# Nanobody mutations against the sulfurtransferase-like protein YedF

The target was YedF, a bacterial sulfurtransferase-like protein of selenium metabolism.

Target sequence: MTLLDLSDLRASLEEKDSATMEVDVRGLNCPLPVIKTKNALDALQDGELTVIIERRDGCENVMRFAAGRGCESRVEERDGLFHVTIRKEQPPREDEHAASPAPAPDAVAASAFGRAAAERVPAATPTTPASTAQKGPVIILITSTRLGSGSDELGTVLMKAFLNTLGEAESRPAQILFLNEGVGLTTEGSEVLDTLCQLERSGVGICSCGTCLDYYHLKDKLRVGVVTNMYDTVNTLLAAANVIKI

Starting nanobody (VHH) sequence: QVQLVESGGGSVQAGGSLRLSCAASGNISDGIIIGWFRQAPGKEREGVAALQVGYDRPYYADSVKGRFTVSLDNAKNTVYLQMNSLKPEDTALYYCAAKDIGFYYAVFQAEGYGYWGQGTQVTVSA

Folding the sequences together gives this model.
């Protein structure tokens, strides 16, 4: 049974000029569709944003971004194009920082980044309360084989302890991104390979920068995870709900 | 934009071998991950083997490591799954799947794959 005629009851309601925005990302390569969607959604106080996309991967990326923001989305395919509608229903709370106080010691960058991640989702109450997580993806960014600066010896011990403890935590990041010297942790000789493999088995994405692997002559020595590039790395970081750099 | 067609399924007795093929049409560029998944009756779909195009590092589930080999023939745009020493518990519908380098999840997390074949049945008799 279809209820397509429910529009008769709604058709008598005058269309209100609530904020309805449209963004056309046809012809744009990743990550531009997600970036433009983010900018438009941030500019929208409440209402609906429709994104016009020609590629299915772009459509899925935009929907994943919307879900990470806690926004409801739906897709319609028309004339070979995807029309993703994202609803921002409640006024944003400018001070919502419970999910976003990033532990970034760089005050300026962390403050600006945390504020961008803190633009909170008006649809915080999920439609399916039991199993649906409200938090968006958490990304851990690792740029060195050592945790922190100071003693190299201590930093090495702390990084191993961090990753081992992360494997025991009740919460898991969506991905761990390894850049620069950090790719030494995912390659042959690393003391944390078993831990990273266990994290990968549990559903954590393990991603190593391909340019960085090439620079350090480690391309053929990757032992866990997949290779990524800077384009996808930037897109992942920009779509994250929270980025934890260590 | 990628279409995947599996072939090579069939019935075999335990201890036998089969080779599955996944022919890809469309552009397969470096960085794309091609994975094999399987789903047995009454069970959830699980990852079996995968490789990332352009990188010489295959991935295997623990249950098939040492028995299955995944490979790519670039000239034919075809990914193969060589299955040796088959067991009755390998009986399943086998799917080839592809994902672009975008938002990475774990290699065997099916939600990360945007392109799927129709599946080919593998049946292993005791």
């Amino acid at each position: 049974m279809t209820l397509l005629d429910l529009s008769d009851l709604r058709a008598s309601l005058e269309e209100k000029d609530s904020a309805t925005m449209e963004v056309d990302v046809r012809g744009l390569n990743c990550p531009l569709p997600v970036i433009k969607t983010k900018n438009a959604l941030d500019a929208l106080q409440d209402g609906e944003l429709t994104v016009i996309i020609e590629r299915r991967d772009g459509c899925e990326n935009v929907m994943r971004f919307a879900a990470g923001r806690g926004c409801e989305s739906r897709v319609e395919e028309r004339d070979g194009l995807f029309h993703v509608t994202i609803r921002k229903e409640q006024p944003p709370r400018e001070d919502e920082h419970a999910a976003s106080p990033a532990p970034a010691p760089d005050a300026v960058a962390a403050s600006a980044f945390g504020r961008a991640a803190a633009e909170r989702v008006p649809a915080a109450t999920p439609t399916t309360p039991a199993s649906t997580a409200q938090k968006g993806p958490v990304i851990i960014l690792i740029t060195s084989t050592r945790l922190g600066s100071g003693s190299d010896e201590l930093g090495t011990v702390l990084m191993k302890a961090f990753l081992n403890t992360l494997g025991e935590a009740e919460s898991r990041p969506a991905q761990i991104l390894f850049l620069n010297e950090g790719v030494g942790l995912t390659t042959e000789g690393s003391e944390v390979l078993d831990t990273l493999c266990q994290l990968e088995r549990s559903g954590v994405g393990i991603c190593s920068c391909g340019t960085c692997l090439d620079y350090y002559h480690l391309k053929d020595k990757l032992r866990v995870g997949v290779v990524t590039n800077m384009y996808d790395t930037v897109n992942t970081l920009l779509a994250a709900a929270n980025v934890i750099k260590i | 934009q990628v279409q995947l067609v599996e072939s090579g399924g069939g019935s075999v007795q335990a201890g036998g071998s089969l080779r599955l093929s996944c022919a890809a049409s469309g552009n397969i560029s470096d960085g794309i991950i091609i994975g094999w998944f399987r789903q047995a009756p009454g069970k959830e779909r699980e990852g079996v083997a995968a490789l990332q195009v352009g990188y010489d590092r295959p991935y295997y589930a623990d249950s098939v490591k040492g028995r299955f080999t995944v490979s790519l023939d670039n000239a034919k745009n075809t990914v193969y799954l060589q299955m040796n020493s088959l067991k009755p518990e390998d009986t399943a519908l086998y799917y080839c799947a592809a994902k672009d380098i975008g938002f990475y999840y774990a290699v065997f997390q099916a939600e990360g794959y945007g392109y799927w074949g129709q599946g080919t049945q593998v049946t292993v008799s005791a």

The starting site centred on the target's strand residues V226 and V227, the loop at L222–G225, and helix residues R201, D232 and T236. The nanobody met it mainly through CDR2 and CDR3. Numbering is sequential along each chain, not by an antibody scheme.

All structures and binding effects here were computed; none were measured. Each variant was built on and compared with the reference, meaning the best design up to that point.

Variant 1. Y105G/F108Y changed two CDR3 residues: Y105 had only grazed the target's G205, and F108 had no lasting contact. Against the starting design, the pair raised predicted affinity and became the reference. In a shifted pose, the binder's G105 and A106 formed backbone hydrogen bonds with the target's A174 and G203, while Y108 lay against the target's E200 and R201. Shedding the ring at 105 may have let the loop approach backbone to backbone, though this variant did not separate the two mutations.

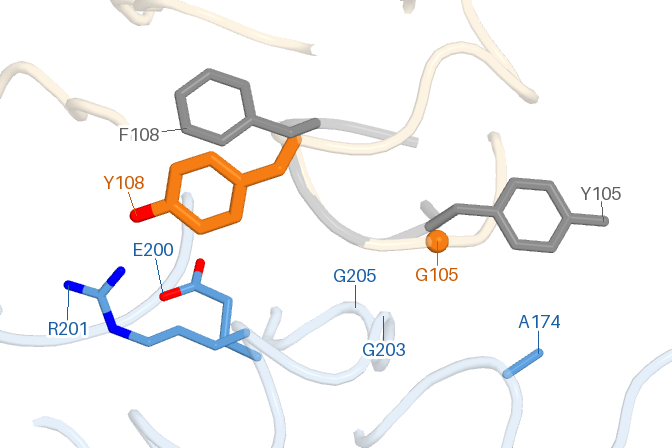
Y105G/F108Y near target A174, E200, R201 and G203, with old side chains in gray, new ones in orange and target residues in blue. Here and below, any dashes link polar atoms that lie close in one sampled model; some don't hold up in repeat predictions, and the text doesn't count them.

Variant 2. I33F replaced a CDR1 isoleucine that rested on the target's V226. Predicted affinity was far lower than the reference's, and no reliable pose emerged. Phenylalanine is also hydrophobic, so its larger, rigid ring was the likely problem.

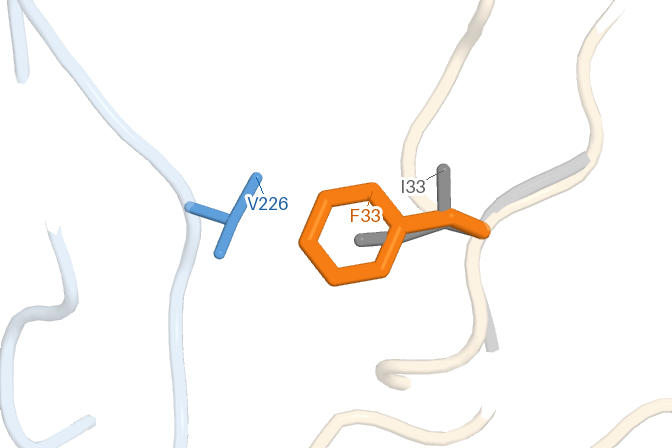
I33F laid onto the earlier pose, beside target V226.

Variant 3. G105Y restored tyrosine where the binder's glycine had hydrogen-bonded to the backbone of the target's A174. Predicted binding dropped. The pose shifted, that bond disappeared, and the binder's Y104 lost contact with the target's A174 and Q175. With Y108 held constant, this showed that glycine contributed in its own right, probably by letting the loop sit close.

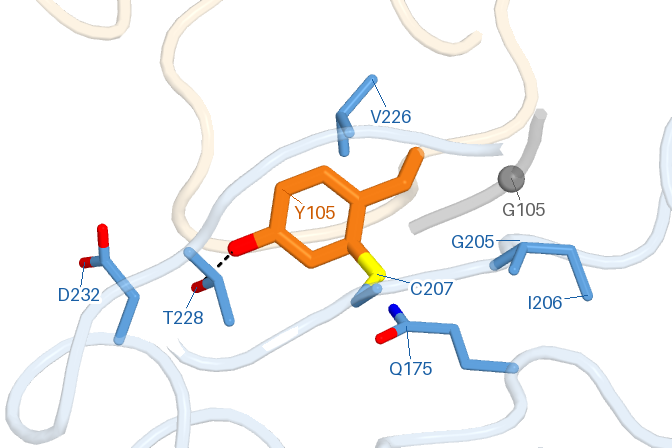
G105Y near target Q175, G205, C207 and V226.

Variant 4. A106H altered a CDR3 alanine that touched the target's E200 and G203 and shared a backbone hydrogen bond with the latter. The mutation lowered predicted affinity and left the pose uncertain. An imidazole ring may have been too large for so close an approach.

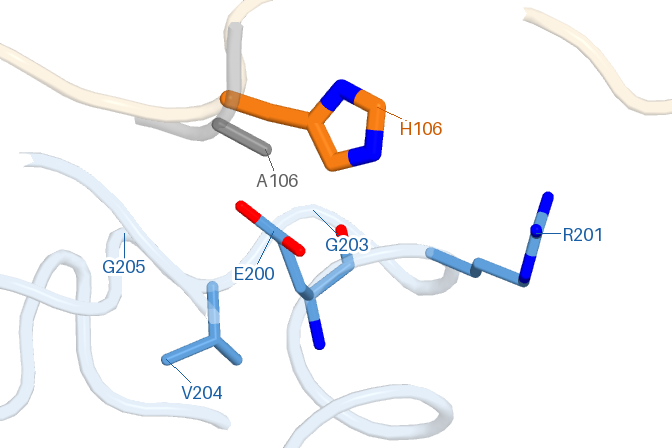
A106H near target E200, R201 and G203.

Variant 5. R57L replaced a CDR2 arginine that hydrogen-bonded to the backbone of the target's L222, R223 and G225. Predicted affinity was higher, and this became the reference. Leucine packed against the target's L222, R223 and V224; as the pose shifted, the binder's Y108 gained a hydrogen bond to the target's G203 backbone and its Y59 lost contact. Nonpolar packing may have suited this loop better than holding a positive charge beside the target's R223.

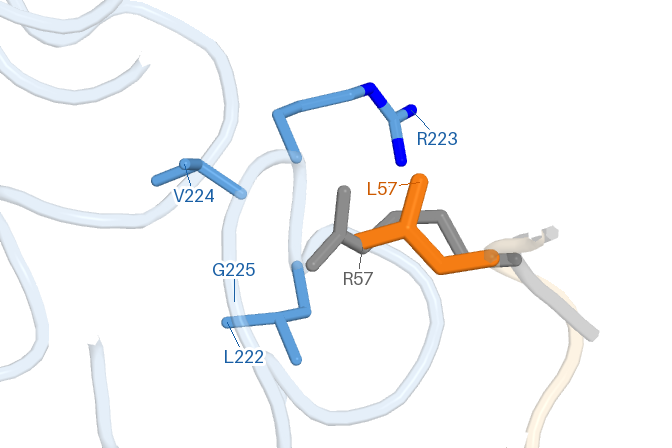
R57L against target L222, R223, V224 and G225.

Variant 6. F103Y/G105D changed the CDR3 phenylalanine lying on the target's V226 and the glycine bonded to its A174. Predicted binding fell sharply, with no dependable pose. Aspartate may have crowded the backbone contact and buried a charge, but the added hydroxyl at 103 could also have contributed.

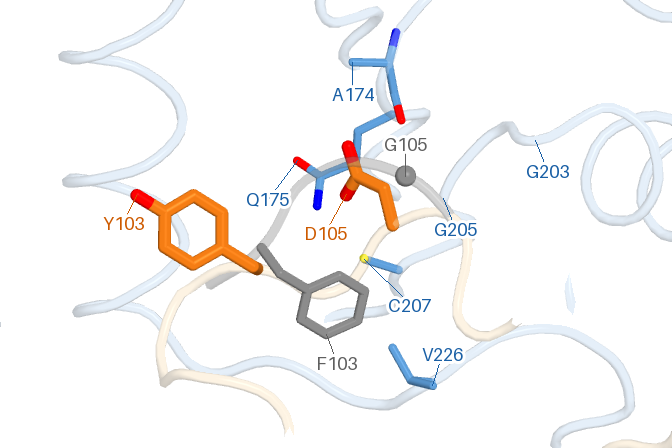
F103Y/G105D laid onto the earlier pose, near target A174, G203 and V226.

Variant 7. Y104S removed a CDR3 ring that packed against the target's P137, I139, A174 and T236 and hydrogen-bonded to the T236 backbone. The mutation lowered predicted affinity. In a shifted pose, serine only brushed the target's A174 and Q175, apparently too short to cover this largely nonpolar patch.

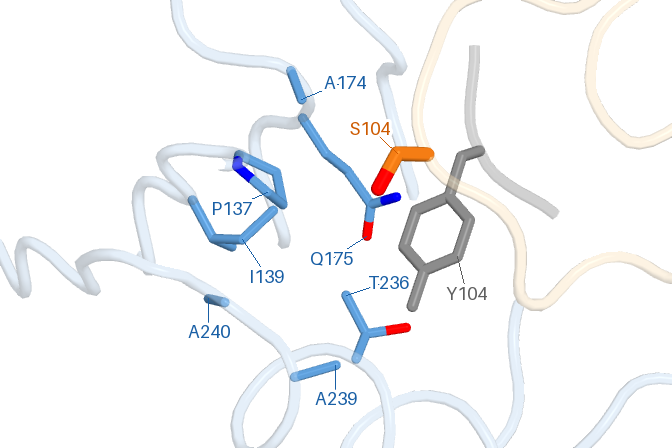
Y104S among target P137, I139, A174, Q175 and T236.

Variant 8. I33R put arginine in place of the CDR1 isoleucine on the target's V226. Predicted affinity was far below the reference's, and the complex could not be modelled with confidence. Aromatic and charged replacements had now both fared badly, suggesting that this spot needed a compact aliphatic side chain.

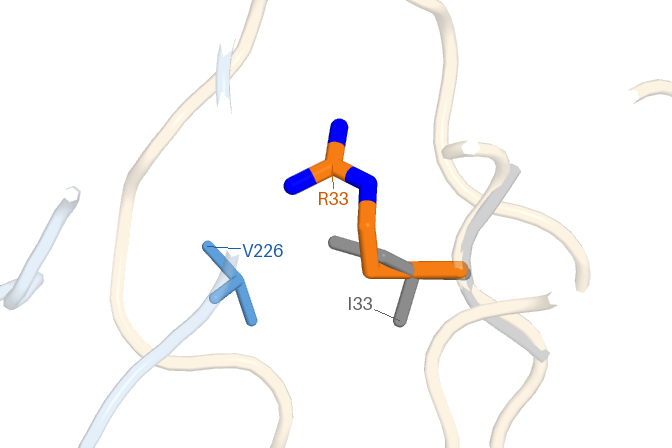
I33R laid onto the earlier pose, beside target V226.

Variant 9. Y104N/G105D replaced the binder's tyrosine on the target's P137/I139/T236 patch and the adjacent glycine bonded to the target's A174. Predicted binding dropped steeply, and no trustworthy pose was found. Lost ring packing and a crowded backbone were both plausible causes, and the pair could not distinguish them.

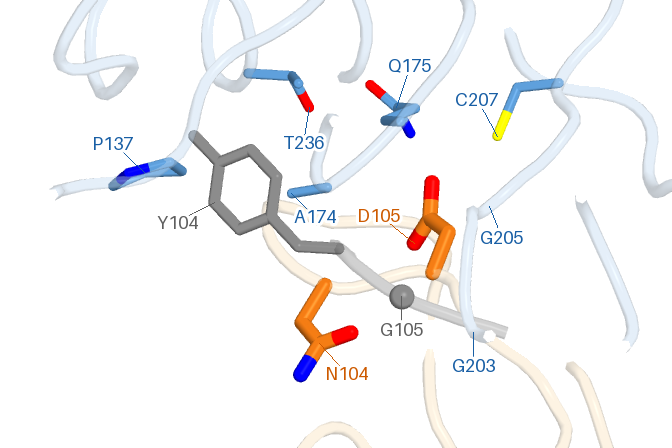
Y104N/G105D laid onto the earlier pose, near target P137, A174, Q175 and T236.

Variant 10. Y55W/A106N enlarged a CDR2 tyrosine touching the target's K219 and V227, and the CDR3 alanine bonded to its G203. Together they greatly lowered predicted affinity. Tryptophan additionally reached the target's L213, and asparagine bonded to its E200 backbone. However, the pose shifted, and the binder lost the backbone bond at 106 along with Y108's hydrogen bonds to the target's E200, R201 and G203. Crowding at 106 would fit the A106H result, although W55 could not be excluded as a cause.

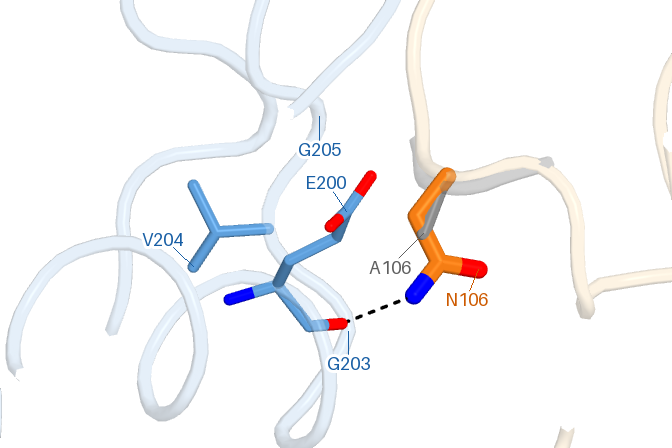
A106N near target E200, G203, V204 and G205.

Variant 11. G105V added a small branched side chain to the binder's glycine opposite the target's A174. Predicted affinity was lower than the reference's. The binder took a different pose, with valine against the target's G205, C207 and V226 and no bond to A174. The added hydrophobic contact apparently did not compensate for the close fit that glycine allowed.

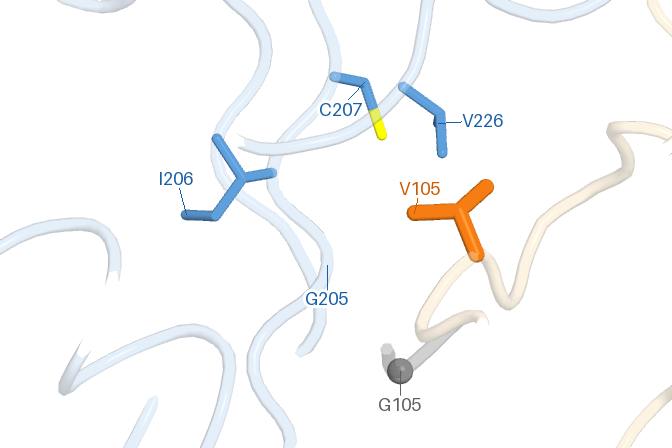
G105V near target G205, C207 and V226.

Variant 12. L57I swapped the CDR2 leucine on the target's L222, R223 and V224 for its isomer. Predicted binding dropped. The pose shifted, and isoleucine kept the latter two contacts but missed L222. Shape therefore seemed to matter as well as hydrophobicity, with leucine branching farther from the backbone.

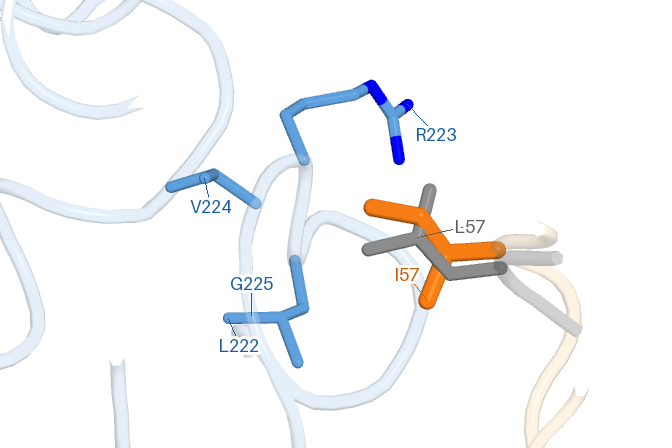
L57I against target L222, R223 and V224.

Variant 13. F103R/A106G replaced the CDR3 phenylalanine on the target's V226 and the alanine against its G203. The pair raised predicted affinity and became the reference. Arginine only skimmed the target's Q175, while glycine kept the backbone bond to G203. In the shifted pose, the binder's Y104 added contact with the target's Q175 and its Y59 regained the target's G225. Y108 lost the same three hydrogen bonds as in variant 10, so those were evidently not essential. A smaller residue at 106 may have eased the fit, but neither mutation was tested alone.

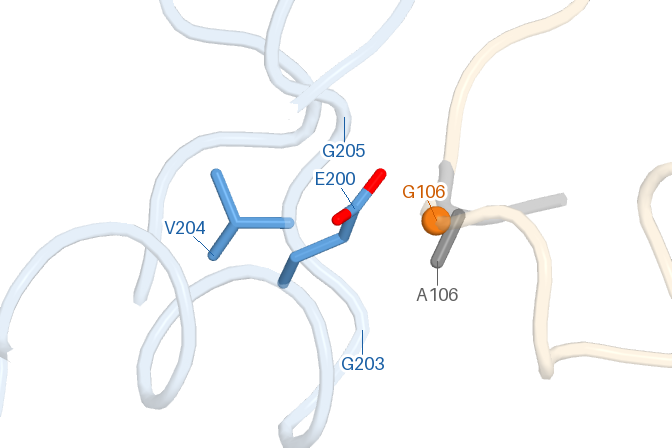
A106G near target E200, G203, V204 and G205.

Variant 14. Y59A trimmed a CDR2 tyrosine that touched the target's V224 and G225 and hydrogen-bonded to the G225 backbone. Predicted affinity was higher, making this the reference. Alanine had no lasting target contact, but the pose shifted: the binder's I101 gained the target's V226, and its V107 and Y108 gained the target's E200, while Q109 lost a hydrogen bond to the target's R201. Removing the ring may have let CDR3 settle better.

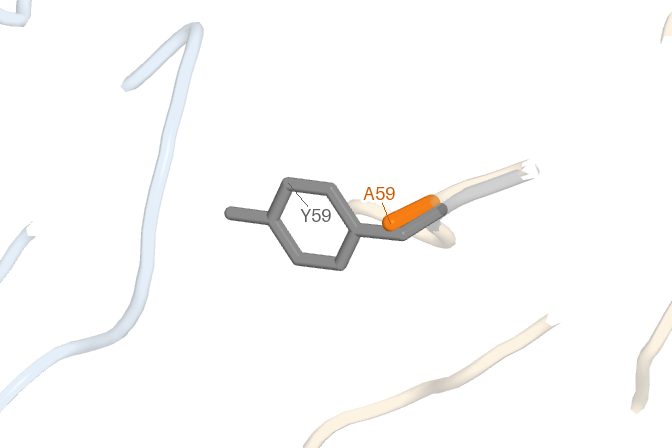
Y59A, with no target residue near enough to be drawn.

Variant 15. S29G/Q52M changed a CDR1 serine with no lasting contact and a CDR2 glutamine that lay on the target's V226 and V227 and hydrogen-bonded to the V227 backbone. Predicted binding fell sharply, without a reliable pose. Methionine's side chain cannot replace the amide's hydrogen bond, a plausible cause, although glycine might also have loosened CDR1.

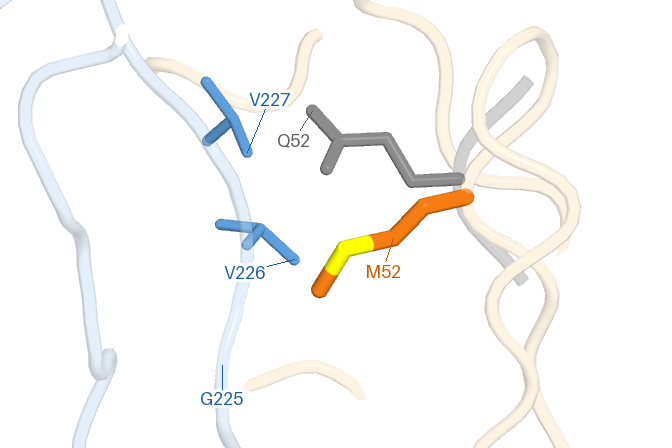
Q52M laid onto the earlier pose, near target G225, V226 and V227.

The best design overall was variant 14, carrying R57L/Y59A/F103R/Y105G/A106G/F108Y. Its predicted binding was far better than the starting design's, and its interface was modelled with confidence.

Final sequence: QVQLVESGGGSVQAGGSLRLSCAASGNISDGIIIGWFRQAPGKEREGVAALQVGYDLPAYADSVKGRFTVSLDNAKNTVYLQMNSLKPEDTALYYCAAKDIGRYGGVYQAEGYGYWGQGTQVTVSA

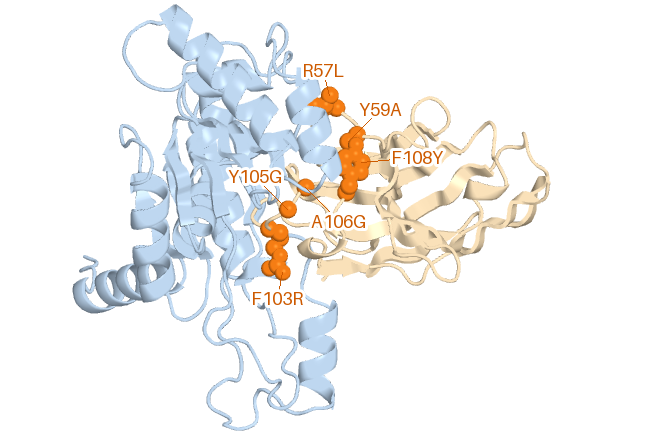
The final complex, with the target in pale blue, the binder in pale orange and the side chains that differ from the start as orange spheres.

Against YedF, the predictions favored a close-fitting CDR3: tyrosine at binder position 104 over the target's P137, I139 and T236, followed by glycines at 105 and 106 bonding to the backbone of the target's A174 and G203. They also favored a compact aliphatic residue at 33 on the target's V226, leucine at 57 along its L222–V224 loop, and a small residue at 59. The binder's Q52 bond to the target's V227, I101 packing around V226–T228, Y108 contact with E200 and R201, and framework D62 salt bridge to R201 completed the core of the interface, though none was tested alone. The changes to avoid, by these predictions, were any side chain at 105, anything larger than alanine at 106, a small polar residue at 104, and a bulky or charged one at 33.